# Substitutions in a minibinder against citrate lyase holo-[acyl-carrier protein] synthase

The target is citrate lyase holo-[acyl-carrier protein] synthase from Carnobacteriaceae.

Target sequence: MDLFNSGKHVSLEEVLENREKRAFFQQKLLERYSGSLVSFNCNIPGPIKNNPMIKQIFDVGKSALMIKLRENKVNVLMSKEWDNVTGPELFLVADIRPSKLKKLTVQIEETTLGRLFDMDVLFKETTEQIRSVNRQELGLPVRKCFVCEDEAKNCGRSRKHSLEEIFHSINKMLEQEETVLY

Starting binder sequence: MTKKILEQVNEIRQLRKESNSEVKGIKLKEAEEGAEEIILGYDGDDDDPIDLEEIAESLAEKIKEVKEEQ

All structures and binding outcomes described here were computed, not measured.

## Trial 1: N10K

N10, in the binder's first helix, had no assignable contacts because the starting design could not be docked reliably. With lysine there, predicted binding was essentially unchanged. The placement remained uncertain, and the starting design stayed the current lead.

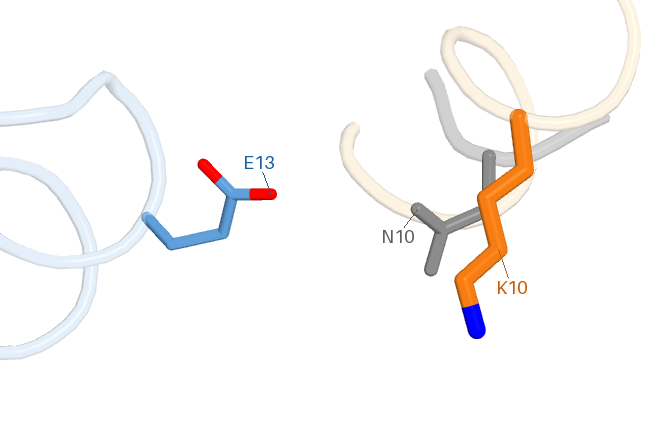
N10K near target E13, with the old side chain gray, the new one orange and target residues blue. Here and below, any dashes link polar atoms that lie close in one sampled model; the discussion ignores those that don't recur across predictions.

## Trial 2: L40I+G41I

These neighbors in the binder's second helix also had no known partners. The variant scored below the current lead. Neither design docked reliably, so contacts could not explain the difference.

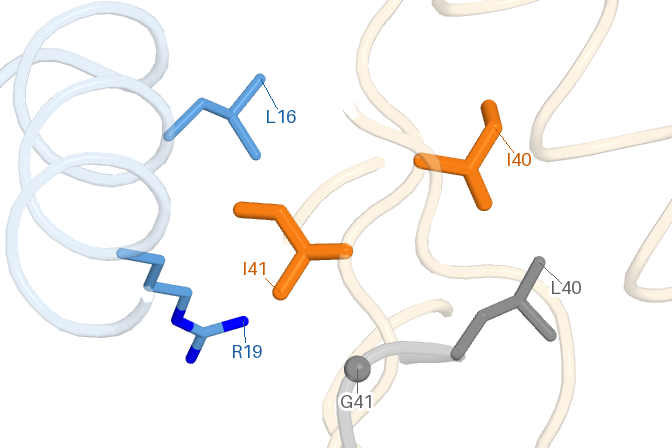
L40I+G41I with target L16 and R19, the old binder overlaid on the new pose.

## Trial 3: L40I+D43Q+G44Q+I50E

This trial changed the binder's second helix, the following loop and the third helix, all still without defined contacts. Predicted binding improved, and the variant became the current lead.

A credible pose emerged. Binder I40 lay against target L12 and P47, with backbone hydrogen bonds to G46 and K49. Binder Q44 rested on target C145, F146 and A152 and bonded to the F146 backbone. Binder E50 formed a salt bridge with target K153, while binder Q43 only grazed the surface. No single substitution could be credited.

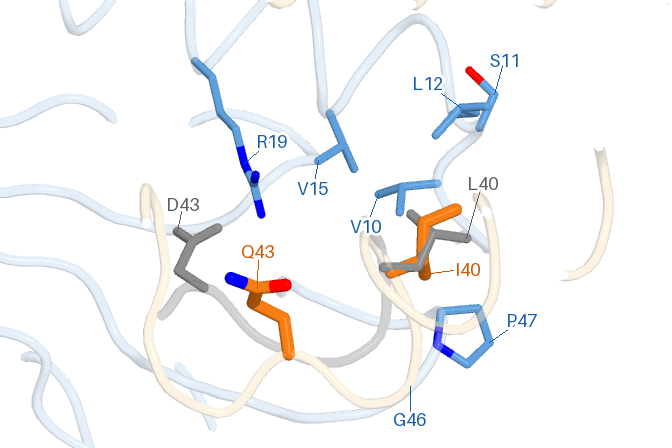
L40I and D43Q with target V10, S11, L12, V15, R19, G46 and P47.

## Trial 4: G41I+D46S

Binder G41 shared a backbone hydrogen bond with target G46. In the binder's loop, D46 formed salt bridges with target R19 and R22 and bonded to N41, but sat near the like-charged D118. Predicted affinity fell sharply. No reliable pose remained, and either substitution could have been responsible.

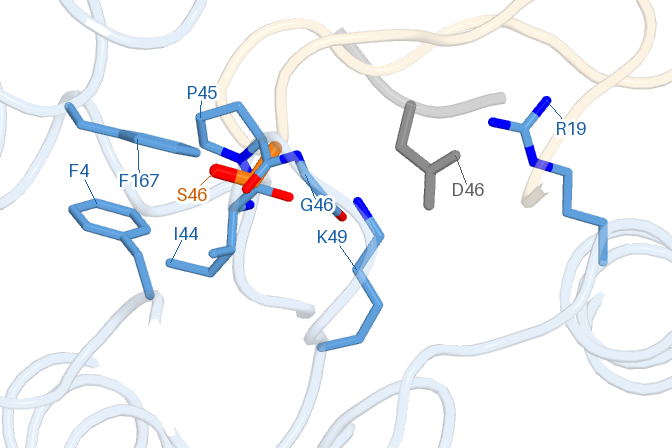
D46S overlaid on the earlier pose, with target residues including R19, G46 and K49.

## Trial 5: G34E

G34, in the binder's second helix, only brushed target R159. The glutamate variant scored about level with the current lead and was not kept. It formed a salt bridge with R159, but perhaps solvent exposure made that pairing worth little.

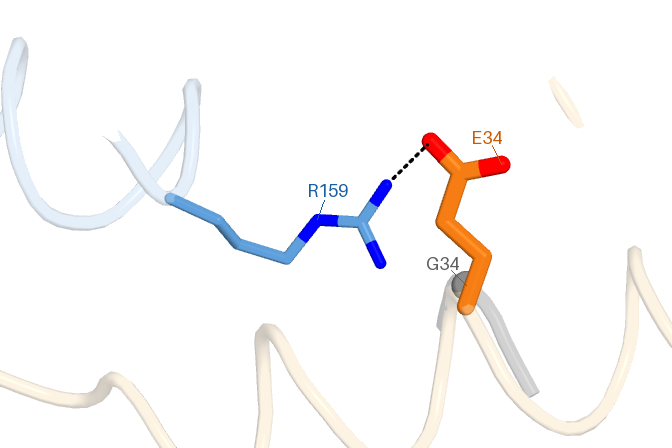
G34E beside target R159.

## Trial 6: T2F+G34D+I39Y+I40D

Binder T2 touched target L16 and bonded to E20, and binder G34 skimmed R159. Binder I39 covered target L12, V15 and L16, while binder I40 met L12 and P47. The variant was expected to be a much weaker binder. It lost its defined pose, plausibly because charge and extra bulk disrupted a nonpolar patch, though no substitution was isolated.

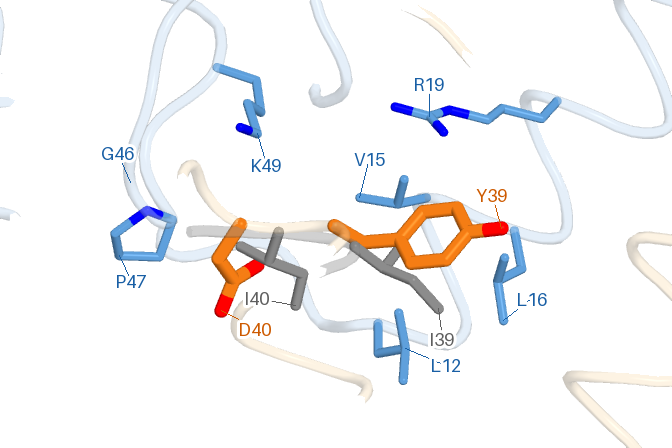
I40D and I39Y with target residues including L12, V15, L16 and P47.

## Trial 7: G41I

Here binder G41, backbone-bonded to target G46, was changed alone. Predicted binding was greatly reduced, and docking became unreliable. A branched side chain apparently did not fit in this setting, which could also account for trial 4.

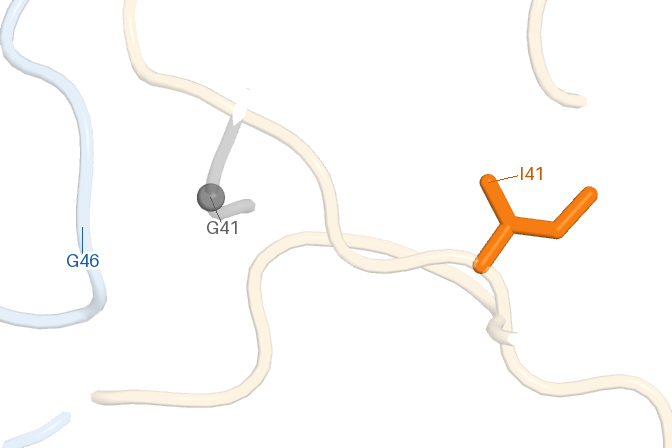
G41I overlaid on the earlier pose, beside target G46.

## Trial 8: T2S+I40L+G41I+D46S

Binder T2 contacted target L16 and E20, binder I40 lay on L12 and P47, and binder G41 bonded to G46. Binder D46 paired with target R19 and R22, close to D118. Predicted affinity rose, making this the current lead.

Binder L40 now met target V10 and S11, while binder I41 kept the backbone bond and nestled against target G46, P47 and L163. Binder S46 hydrogen-bonded to target D118, and binder S2 stayed on L16 and E20. Only T2S+I40L separated this variant from trial 4. Leucine may have made room for I41, which had fared poorly whenever it followed another isoleucine.

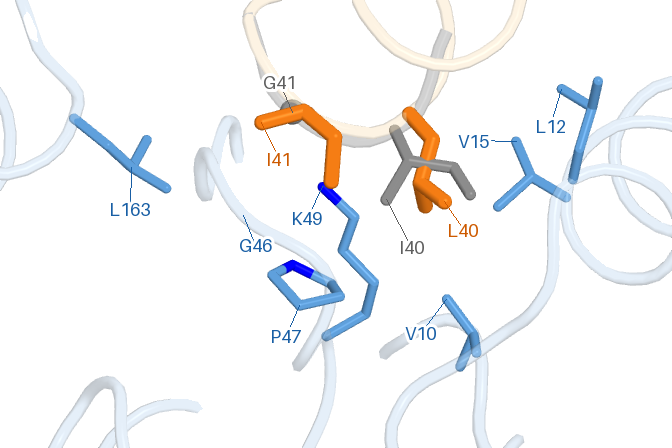
I40L and G41I with target V10, L12, V15, G46, P47, K49 and L163.

## Trial 9: S2W+R13A+Q44E+S46N

In the binder's first helix, S2 touched target L16 and E20, and R13 paired with target E13. In its loop, Q44 bonded to target R115 and F146, and S46 to D118. Together the substitutions were expected to hurt. The pose became uncertain, and with several polar contacts altered at once, the cause stayed unresolved.

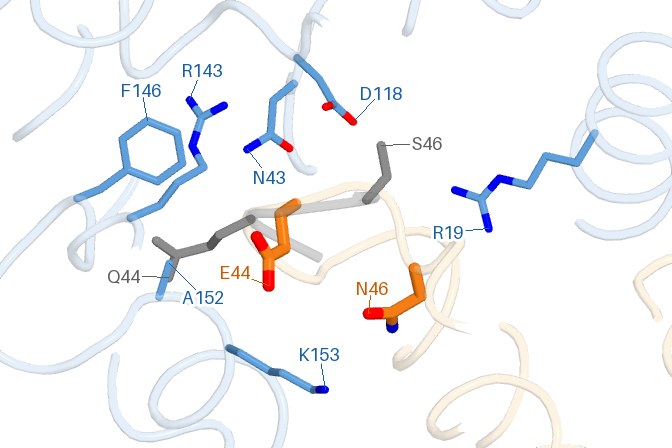
Q44E and S46N with target residues including N43, D118, F146 and A152.

## Trial 10: D51T

D51, in the binder's third helix, formed a salt bridge with target R157. Threonine scored above the current lead and was carried forward. It both hydrogen-bonded to R157 and lay against it, suggesting that close fit mattered more than charge here. It may also have eased repulsion among the binder's nearby acids.

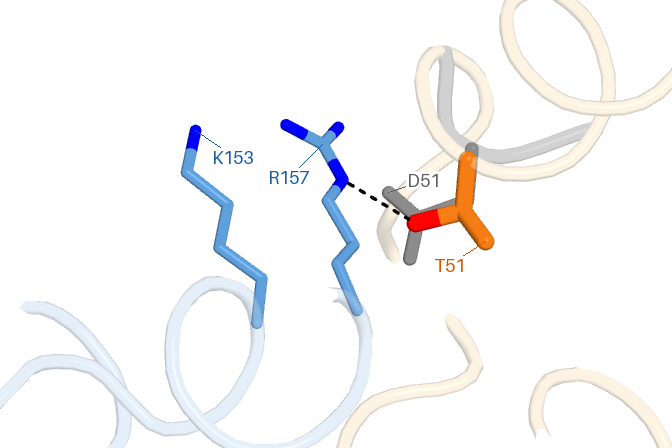
D51T with target K153 and R157.

## Trial 11: S2R+K3R

Binder S2 and K3 both touched target E20 and made backbone hydrogen bonds to it, and S2 also met L16. Predicted binding was reduced. Binder R2 gained a salt bridge with E20 but left L16 for target R19, while binder R3 kept the lysine's contacts. Placing one arginine against another may have outweighed the gain.

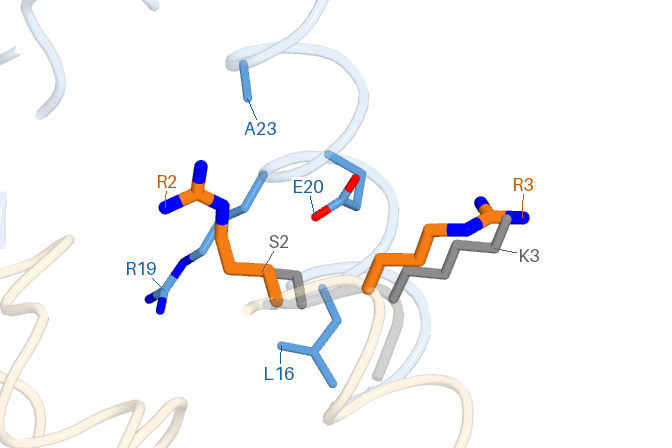
S2R+K3R with target L16, R19, E20 and A23.

## Trial 12: G25K+G34E

In the binder's second helix, G25 had no stable partner and G34 lightly touched target R159. The pair was expected to help and joined the current lead.

Binder E34 formed a salt bridge with R159, while binder K25 made no lasting contact. Replacing glycines may have steadied the helix. G34E alone had been neutral in an earlier design, so the salt bridge could not simply be credited.

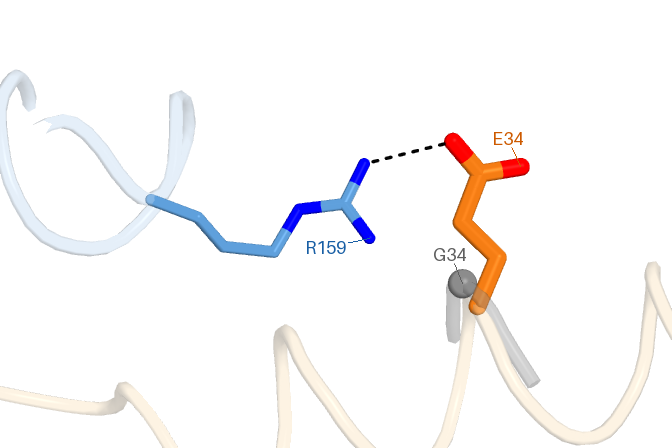
G34E and target R159.

## Trial 13: D48G

D48, in the binder's loop, rested against target K153. The glycine variant scored below the current lead. That contact vanished, and binder L40 lost its packing against target V15 and K49, although binder Y42 gained contacts. A more flexible loop, missing an acid beside a basic patch, was a plausible cause.

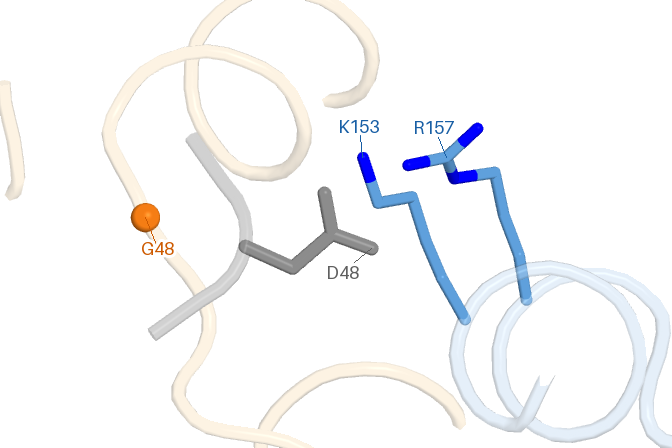
D48G with target K153 and R157.

## Trial 14: D47N

Binder loop residue D47 sat near the similarly negative target D120. With asparagine, predicted affinity rose, and the variant became the current lead. Binder N47 lay against D120 and hydrogen-bonded to target D118. The amide probably removed repulsion while adding a hydrogen-bond donor of similar size.

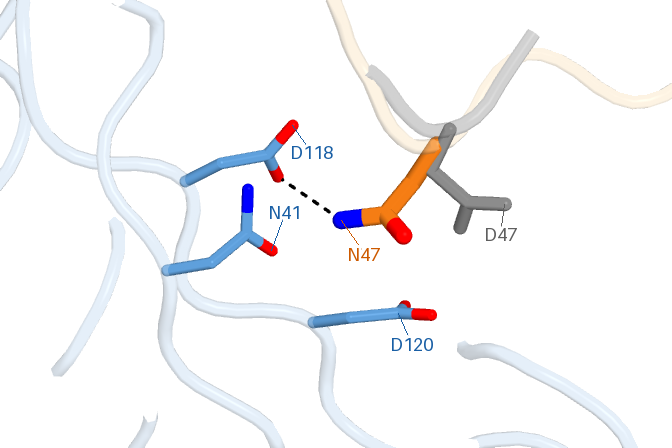
D47N with target N41, D118 and D120.

## Trial 15: I26Q

I26, in the binder's second helix, made no persistent target contact. Predicted binding was about the same, and the current lead was retained. Glutamine found no partner either, consistent with a position outside the interface.

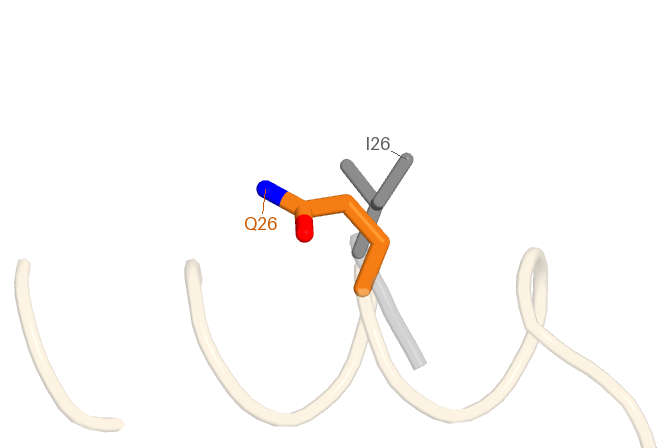
I26Q, with no target residue close enough to draw.

## Trial 16: E34Q+L40E+D45F+E50Q

Binder E34 paired with target R159, and binder E50 with K153 and R157. Binder L40 sat among target V10, S11, V15 and K49, while binder D45 touched R143 near D118. The variant scored far below the current lead and had no dependable pose. Neutralizing the glutamates and charging a packed leucine were both plausible causes.

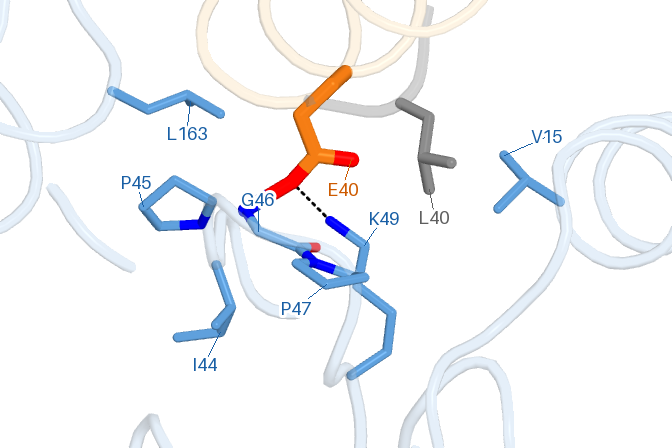
L40E with target residues including V15, P47, K49 and L163.

## What the predictions favor

The best design came from trial 14 and carried T2S+G25K+G34E+G41I+D43Q+G44Q+D46S+D47N+I50E+D51T. It scored far above the start, with a confidently modelled interface.

Final binder sequence: MSKKILEQVNEIRQLRKESNSEVKKIKLKEAEEEAEEIILIYQQDSNDPETLEEIAESLAEKIKEVKEEQ

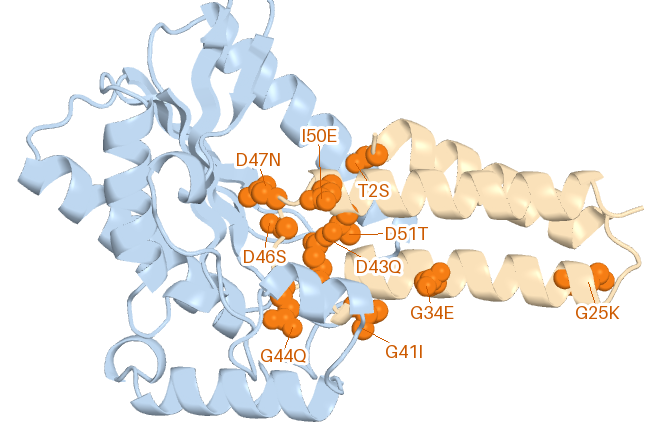
The final complex, with the target pale blue, the binder pale orange and side chains differing from the start as orange spheres.

The predictions favor aliphatic side chains at binder positions 39 to 41, covering target V10, L12, V15, L16, P47 and L163, with backbone bonds to G46 and K49. Isoleucine at 41 was favored only in designs with L40 and S2.

In the binder's loop, the models favor neutral hydrogen-bonding residues: Q44 against target F146, and S46 and N47 facing acidic D118 and D120. The target's basic K153, R157 and R159 are matched by binder acids E34, D48 and E50, with threonine preferred over aspartate at 51.

The predictions argue against glycine at binder position 48 and aspartate at 47. Less certainly, since these came in combinations, they disfavor acids at 40 and bulky residues at 2. An added salt bridge did not by itself ensure better predicted binding.